# Designing a minibinder against carboxymethylenebutenolidase

The target is a bacterial carboxymethylenebutenolidase, an enzyme also known as dienelactone hydrolase. The site spans several helices and loops, where tryptophans, methionines and prolines lie among polar and charged side chains.

Target sequence: MRPGILASLALLTTLACATEPAPSSTTATPPAGDDEVEPGASAGEPSATGILDEDSFKALHELNADEAPPLHGETIELAGTEAYLSLPEGASAPVPAVVVIHEWWGLNDHIRHWTDRLAEDGYAALAVDLYGGEVASDPDGAMTLMKSVDPAQAQAVLSAAHEFLASDPRVSADKQGVIGWCFGGGWSLRDAIATTDLDAAVIYYGHPVTDPEQLAGINASLLGVFANEDQAIPPETVDEFVKALEAAGKSIELHRYDAVHAFANPSNAKYDQDAAADAWEQVREFLAAQLRGI

The starting design is a 79-residue minibinder: MKKDLKRILKRHKIKKIYLTKDNILIFELEDGSKLFLPIDALDDPNAPGGIVIYYDGPYEPNPENIEKEMTVEEVEKLL

In silico complex, binder last:
């Protein structure tokens, strides 16, 4: 019996600035064979889904069904929280690694699917939980959870994530990055500030730091994805961020799209498939260059 | 965050402003989208993740969480 999990079947596919929180849910199996058949499992059960193309990622929310694609990774304990680790199949340590930071909704299955996407590209991907196991189902809950985050604790979780990825025998990462969207985009930047040996950081429409003294600690290569019609983070804010980086002697690979905040989330009413696909291609190329030397 | 508040007040045609009991400003924009800004973040120019926008038109703030509706002039006093 899975009483609490079934109650969260409402598909919460949204990022912190999207239309719906994404639920974590799984359906029970009514097994019928004499083999150890589990939900969606059979002899030759496909491995967890690899990289979802944009149509498949969008359809995840539209299916709003008990048949969400299977997750590939595993839950691990990290600094008193539960994190989601996805490893590339067949890789041998050292494996380049990426920390993944959720939206204001919390660590839900859509973030786990993004994490699996990175693993398909050859990264040990670790999605952290900055909300202590909570996931919001509406904007009121999401704002409450976001306000409750202690910055020192969030930083401790991120430090623990990087330490895990550097030391775990399956990973032993020599190269590490971080990626996040909205709330998680802001924390991706703050991780780059605090983690002085970080190699790469990807920021999707996150609220920036504009103090050059704080930015001076960044040694990671930066890529930013921003939206020109973003009403929370308008172009003027991005311009200030770029100026502050330059004042600190830093630079950023900047990609700006004629789209709104959270355009890359397929569950957002204002999802922009073409912009999302282009941004992801730029991110994949950037991470490959910075973390894999290709 | 005070720069973000100034921009919100200048850039948008604001339909309504609510203050929640837990000190969040909710700006209902003319297009139905909602901006969320915690008042606690106004004194920290570098606060992470403090401002959010939500585009789902059906969402309405829970009235049990609303302390009061505010005018633009009242909000400007926070600057």

All structures and outcomes here are computed rather than measured, with effects on binding estimated from modelled interfaces. Each step edits the best design so far, called the reference, and is compared with it. Residues numbered above 79 always belong to the target, and edits are always to the binder.

At the start, the binder's first helix lies against target H207 and the stretch from P234 to E240. Its third strand meets W104, P139, M143 and K147, while its fourth strand and nearby loops reach W105, R190 and H261.

Step 1. L35K ranks far worse than the starting design. L35, on the third strand, rests against target A232, and with lysine there the binder has no reliable placement. The likely problem is a charge in a spot suited to a nonpolar side chain. The starting design remains the reference.

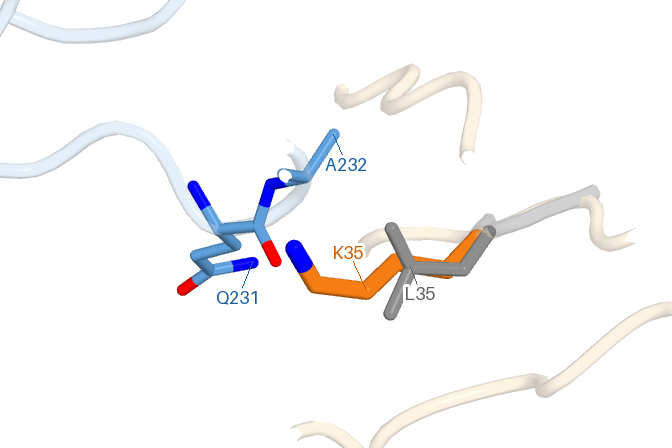
L35K laid onto the earlier pose near target Q231 and A232, with the old side chain gray, the new one orange and target residues blue. Throughout, dashed lines are the polar contacts of just the one model drawn; the description keeps to bonds found in a majority of the models.

Step 2. H12N outperforms the reference in silico. The loop histidine leans on target Q231, whereas the smaller asparagine only grazes it. The binder shifts: K3 gains a salt bridge to E240, R7 meets E236 and R11 hydrogen-bonds to Q231, while P48 leaves W187. The benefit plausibly comes from letting the first helix settle against this acidic, polar patch. H12N is carried forward.

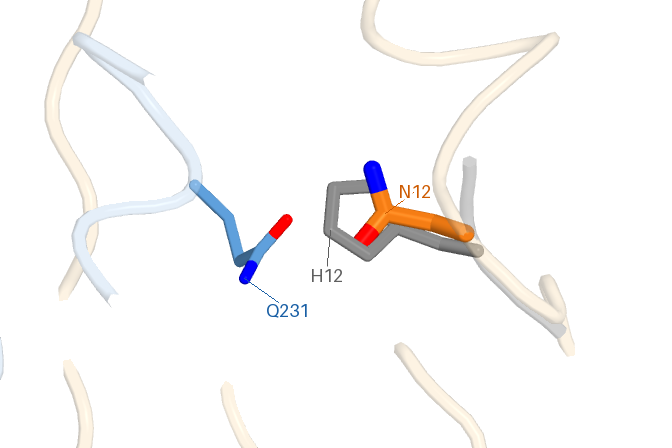
H12N beside target Q231.

Step 3. R11E is predicted to diminish binding. From the first helix, R11 hydrogen-bonds to Q231, lies against P234 and forms a salt bridge with E236. Glutamate keeps none of this, and as the binder moves, D4 loses its packing against H207 and R7 its packing against E236. A negative charge appears poorly suited to this acidic stretch, and the edit is dropped.

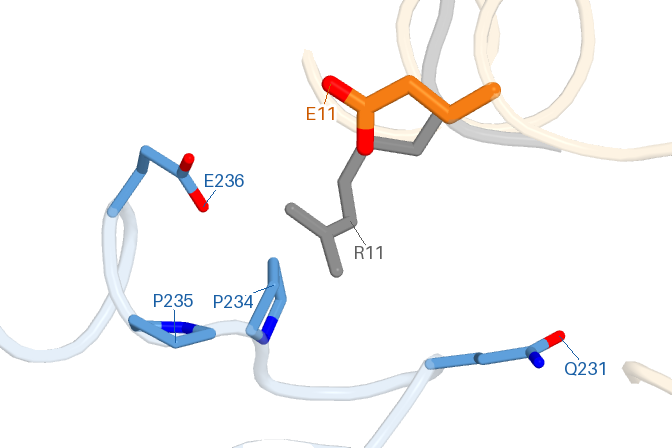
R11E with target Q231, P234, P235 and E236.

Step 4. P38I/P45E/Y54Q is strongly disfavored by the calculation. In the reference, P38 on the third strand sits against M143 and K147, loop residue P45 brushes Q214, and Y54 on the fourth strand lies against Q231 and H261. The variant cannot be placed with confidence, so its contacts are unknown, and this step alone cannot assign the blame. None of the edits is kept.

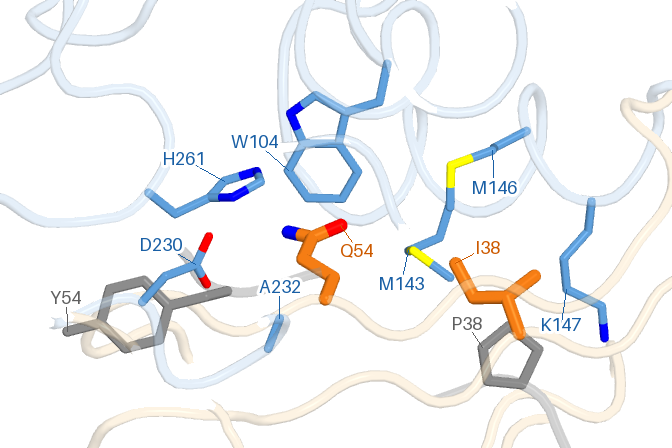
Y54Q and P38I laid onto the earlier pose, among target residues including M143, K147 and H261.

Step 5. P38L, on its own, ranks far worse. Proline's fit against M143 and K147 gives way to a complex with no dependable pose. Leucine and isoleucine are both bulkier than proline and lack its backbone-restraining ring, so size or backbone shape may matter here. This also makes P38I a suspect in step 4. The reference keeps P38.

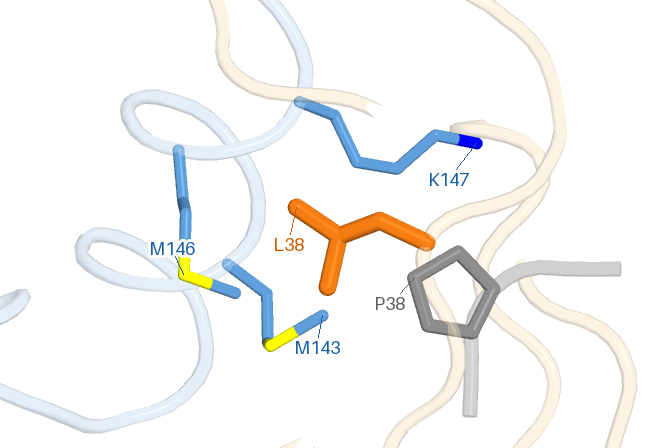
P38L laid onto the earlier pose beside target M143, M146 and K147.

Step 6. K10E/N23D/P45E is predicted to boost binding. Position 10, in the first helix, has no lasting target contact before or after. Position 23, on the second strand, only skims K147 in either form, and E45 gives up proline's faint touch on Q214. The binder shifts, however, and its loop residue N46 now meets V209 and hydrogen-bonds with R190 and T210, while P38 loses M143. Removing P45 may free that loop, and D23 may complement the positive K147, but no edit is tested alone. All three enter the reference.

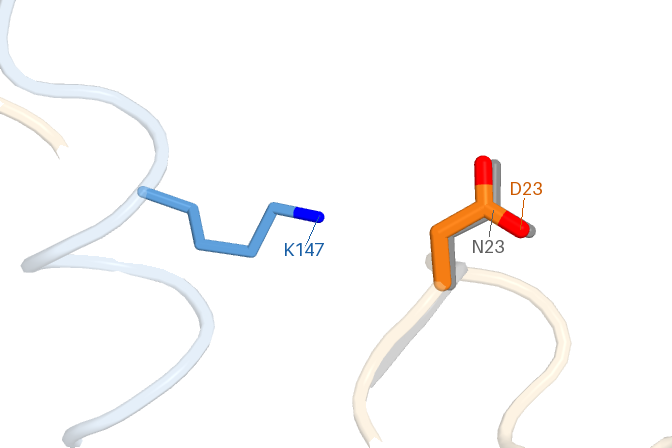
N23D near target K147.

Step 7. D40W/Y55I/Y59K underperforms by a wide margin in silico. Tryptophan still touches K147 but cannot make the salt bridge that loop residue D40 does. Y55, on the fourth strand, covers W104, W105 and P139 in the reference, whereas isoleucine reaches only W104. In the following loop, K59 stays on P139 but trades tyrosine's contact with D140 for a hydrogen bond to the S137 backbone. The binder also moves, parting I24 from K147. Lost aromatic coverage and lost charge pairing could both contribute, and the reference stands.

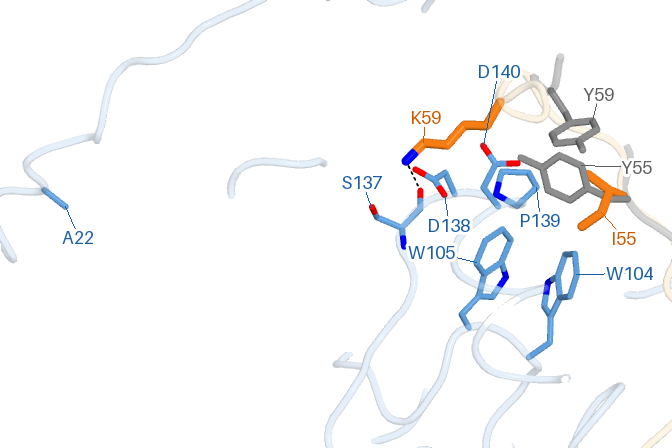
Y55I and Y59K with target residues including W104, W105, S137, P139 and D140.

Step 8. F36I ranks worse. The phenylalanine, on the third strand, spans W104, P139 and M143, while isoleucine misses P139. Binder I26 and Y59 pick up contacts with M143, apparently without making up the difference. A broad, flat ring seems to fill this nonpolar patch better than a branched chain, and F36 stays.

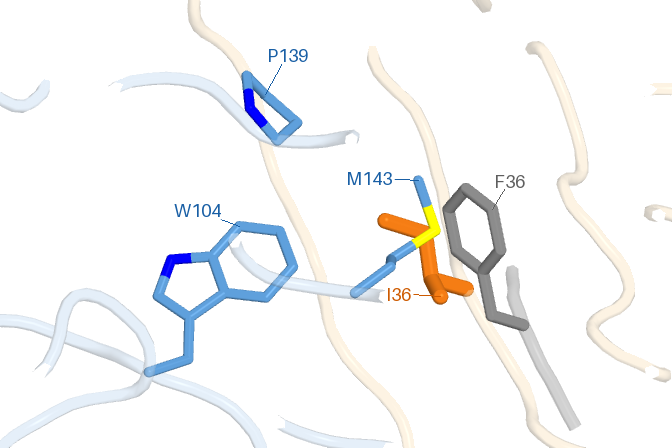
F36I against target W104, P139 and M143.

Step 9. G50Y leaves the ranking about the same. The loop glycine is only marginally in contact with H207, and tyrosine finds no consistent partner on the target. There seems to be room for a large side chain here, but nothing for it to grip. The edit is not retained.

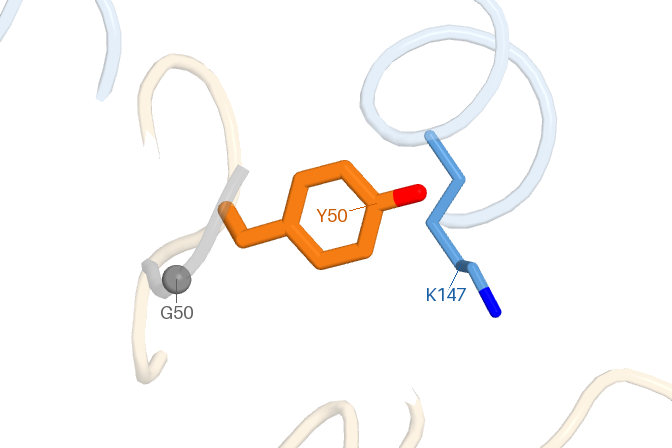
G50Y shown with target K147.

Step 10. D22S/N46D/I51P, a set of loop edits, comes out about level with the reference. S22 preserves the hydrogen bond to K147, which runs through the binder's backbone. D46 stays in contact with R190, V209 and T210 and adds a hydrogen bond to Q214, but brings its negative charge close to D211. P51 gives up isoleucine's packing against M146 and F183 for glancing contact with M143 and M146, while P38 regains M143. Gains and losses may cancel, or each may be small. The reference is unchanged.

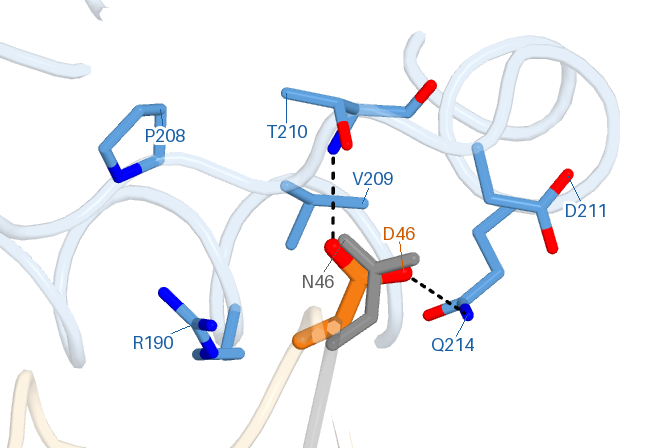
N46D among target R190, V209, T210, D211 and Q214.

Step 11. The calculation disfavors F36A. Alanine scarcely reaches M143 and loses W104 and P139 altogether, and the binder shifts. Together with F36I, this suggests that being nonpolar is not enough at this position: the side chain also has to extend across the patch. Phenylalanine is retained.

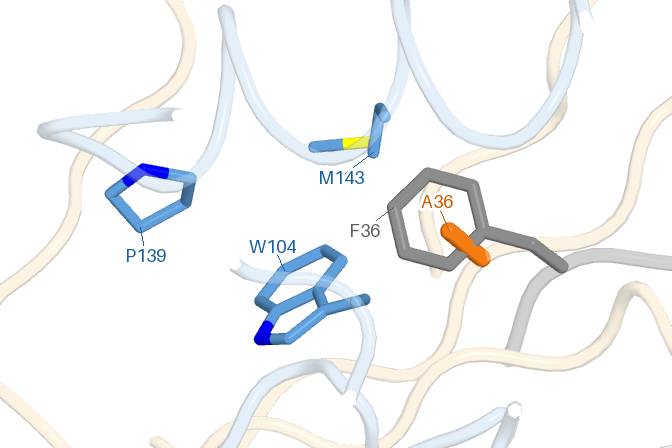
F36A with target W104, P139 and M143.

Step 12. M1S/I53V/Y54Q makes no clear difference to the ranking. Serine drops the N-terminal methionine's slight contact with H207. On the fourth strand, V53 touches W104 and M146 as isoleucine does, and Q54 stays against H261 while hydrogen-bonding to the Q231 backbone. Elsewhere, N12 gains a hydrogen bond to Q231 and P38 meets M143, but the salt bridge from D40 to K147 is lost. Y54Q is tolerated in this company, which adds to the suspicion on P38I in step 4. These edits are not carried forward.

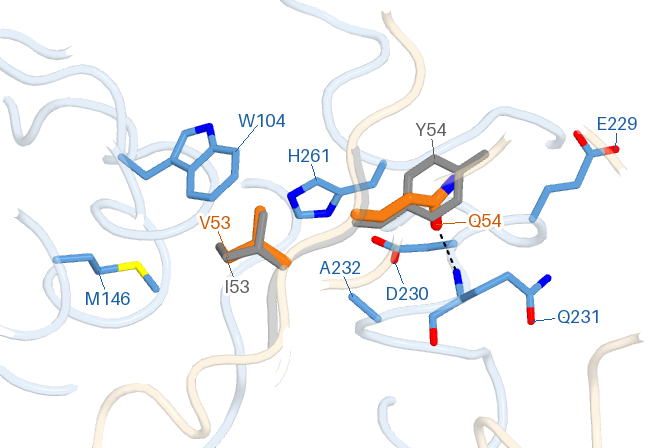
Y54Q and I53V with target residues including W104, M146, Q231 and H261.

Step 13. D40E/I53V/Y54Q ranks on a par with the reference. The longer E40 maintains the salt bridge to K147, V53 adds C182 to its contacts with W104 and M146, and Q54 behaves as in step 12. Binder D56 also pairs with K270, and P38 meets M143. The contacts do not explain why these additions bring no gain. The reference stays as it is.

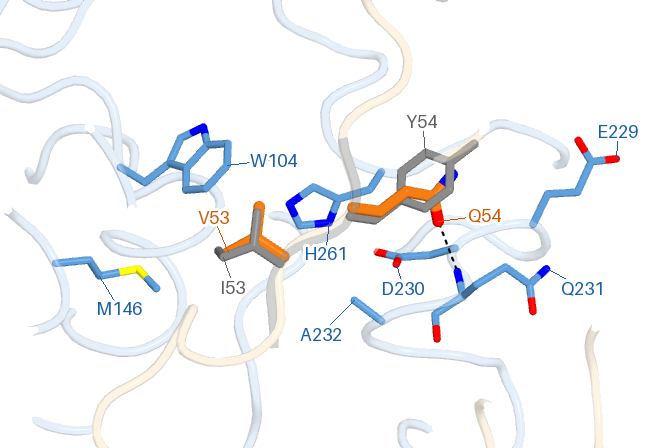
Y54Q and I53V near target W104, M146, Q231, A232 and H261.

Step 14. D23E/F36Y/D40A underperforms in silico. E23 loses aspartate's light touch on K147, and A40 loses the salt bridge to the same lysine. Y36 holds P139 and M143 but not W104. In the shifted pose, P38 reaches M143 and Y59 reaches D138. Tyrosine's hydroxyl may fit the nonpolar patch poorly, or K147 may miss its acidic neighbors, but these effects cannot be separated. The edits are discarded.

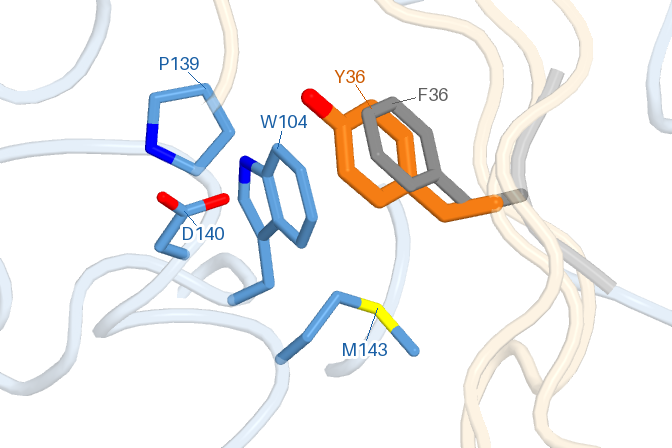
F36Y with target W104, P139, D140 and M143.

Step 15. R7L/N46F/I53S is predicted to diminish binding. L7 rests on P234 in place of arginine's contact with E236, hydrogen bond to T237 and salt bridge with E240. F46 loses the whole network around R190, V209 and T210, and S53 keeps W104 but not M146. The binder shifts and P38 regains M143. Each edit swaps polar character for nonpolar or the reverse, and any of them could account for the decline. None is kept.

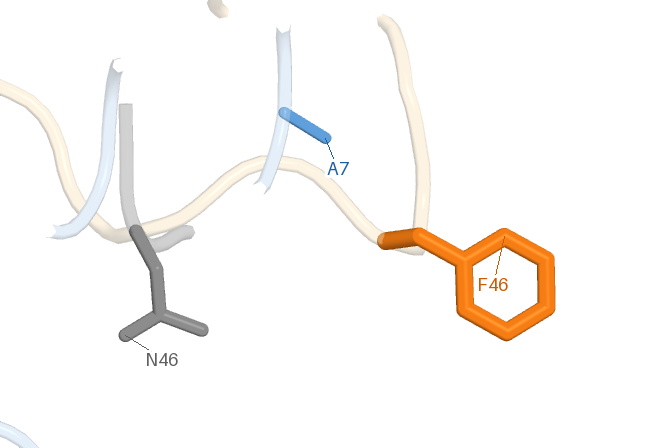
N46F, with the old binder laid onto the new pose and target A7 drawn.

The best design overall is the reference from step 6, which carries K10E/H12N/N23D/P45E. It ranks far better than the start, and its interface is predicted with confidence.

Final sequence: MKKDLKRILERNKIKKIYLTKDDILIFELEDGSKLFLPIDALDDENAPGGIVIYYDGPYEPNPENIEKEMTVEEVEKLL

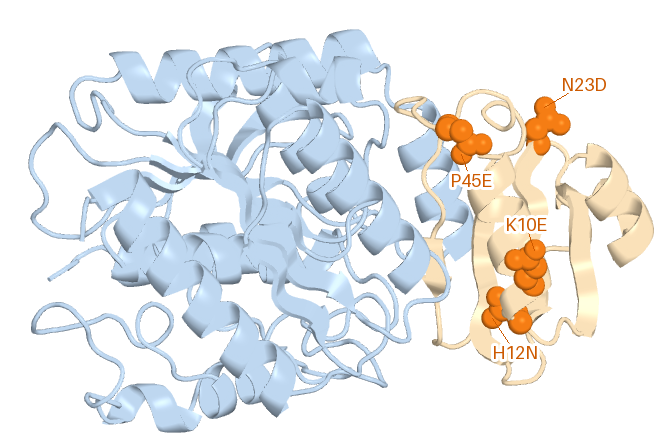
The final complex, with the target pale blue, the binder pale orange and side chains that differ from the start as orange spheres.

The predictions favor a binder with well-fitted nonpolar side chains on its third strand. The clearest evidence comes from single edits: leucine over lysine at 35 beside target A232, phenylalanine over smaller residues at 36 across W104, P139 and M143, and proline over leucine at 38. Y55 and Y59 extend the aromatic cover around P139, though they are tested only in combination.

Around that core, the predictions favor complementary polar groups. The first helix should offer positive side chains to E236 and E240, with R11 the best supported and R7 and K3 suggested by their contacts. Asparagine is preferred to histidine at 12. Combined edits point more tentatively to an acid at 40 facing K147, a small hydrogen-bonding residue at 46 beside T210, and isoleucine or valine at 53 against W104 and M146. E10, D23 and E45 are favored as a set, perhaps because of how they let other residues settle.

Tyrosine at 50 and, in some combinations, glutamine at 54 are tolerated without predicted benefit. The changes to avoid are a positive charge at 35, a negative one at 11, loss of the ring at 36 and a bulky aliphatic replacement for P38.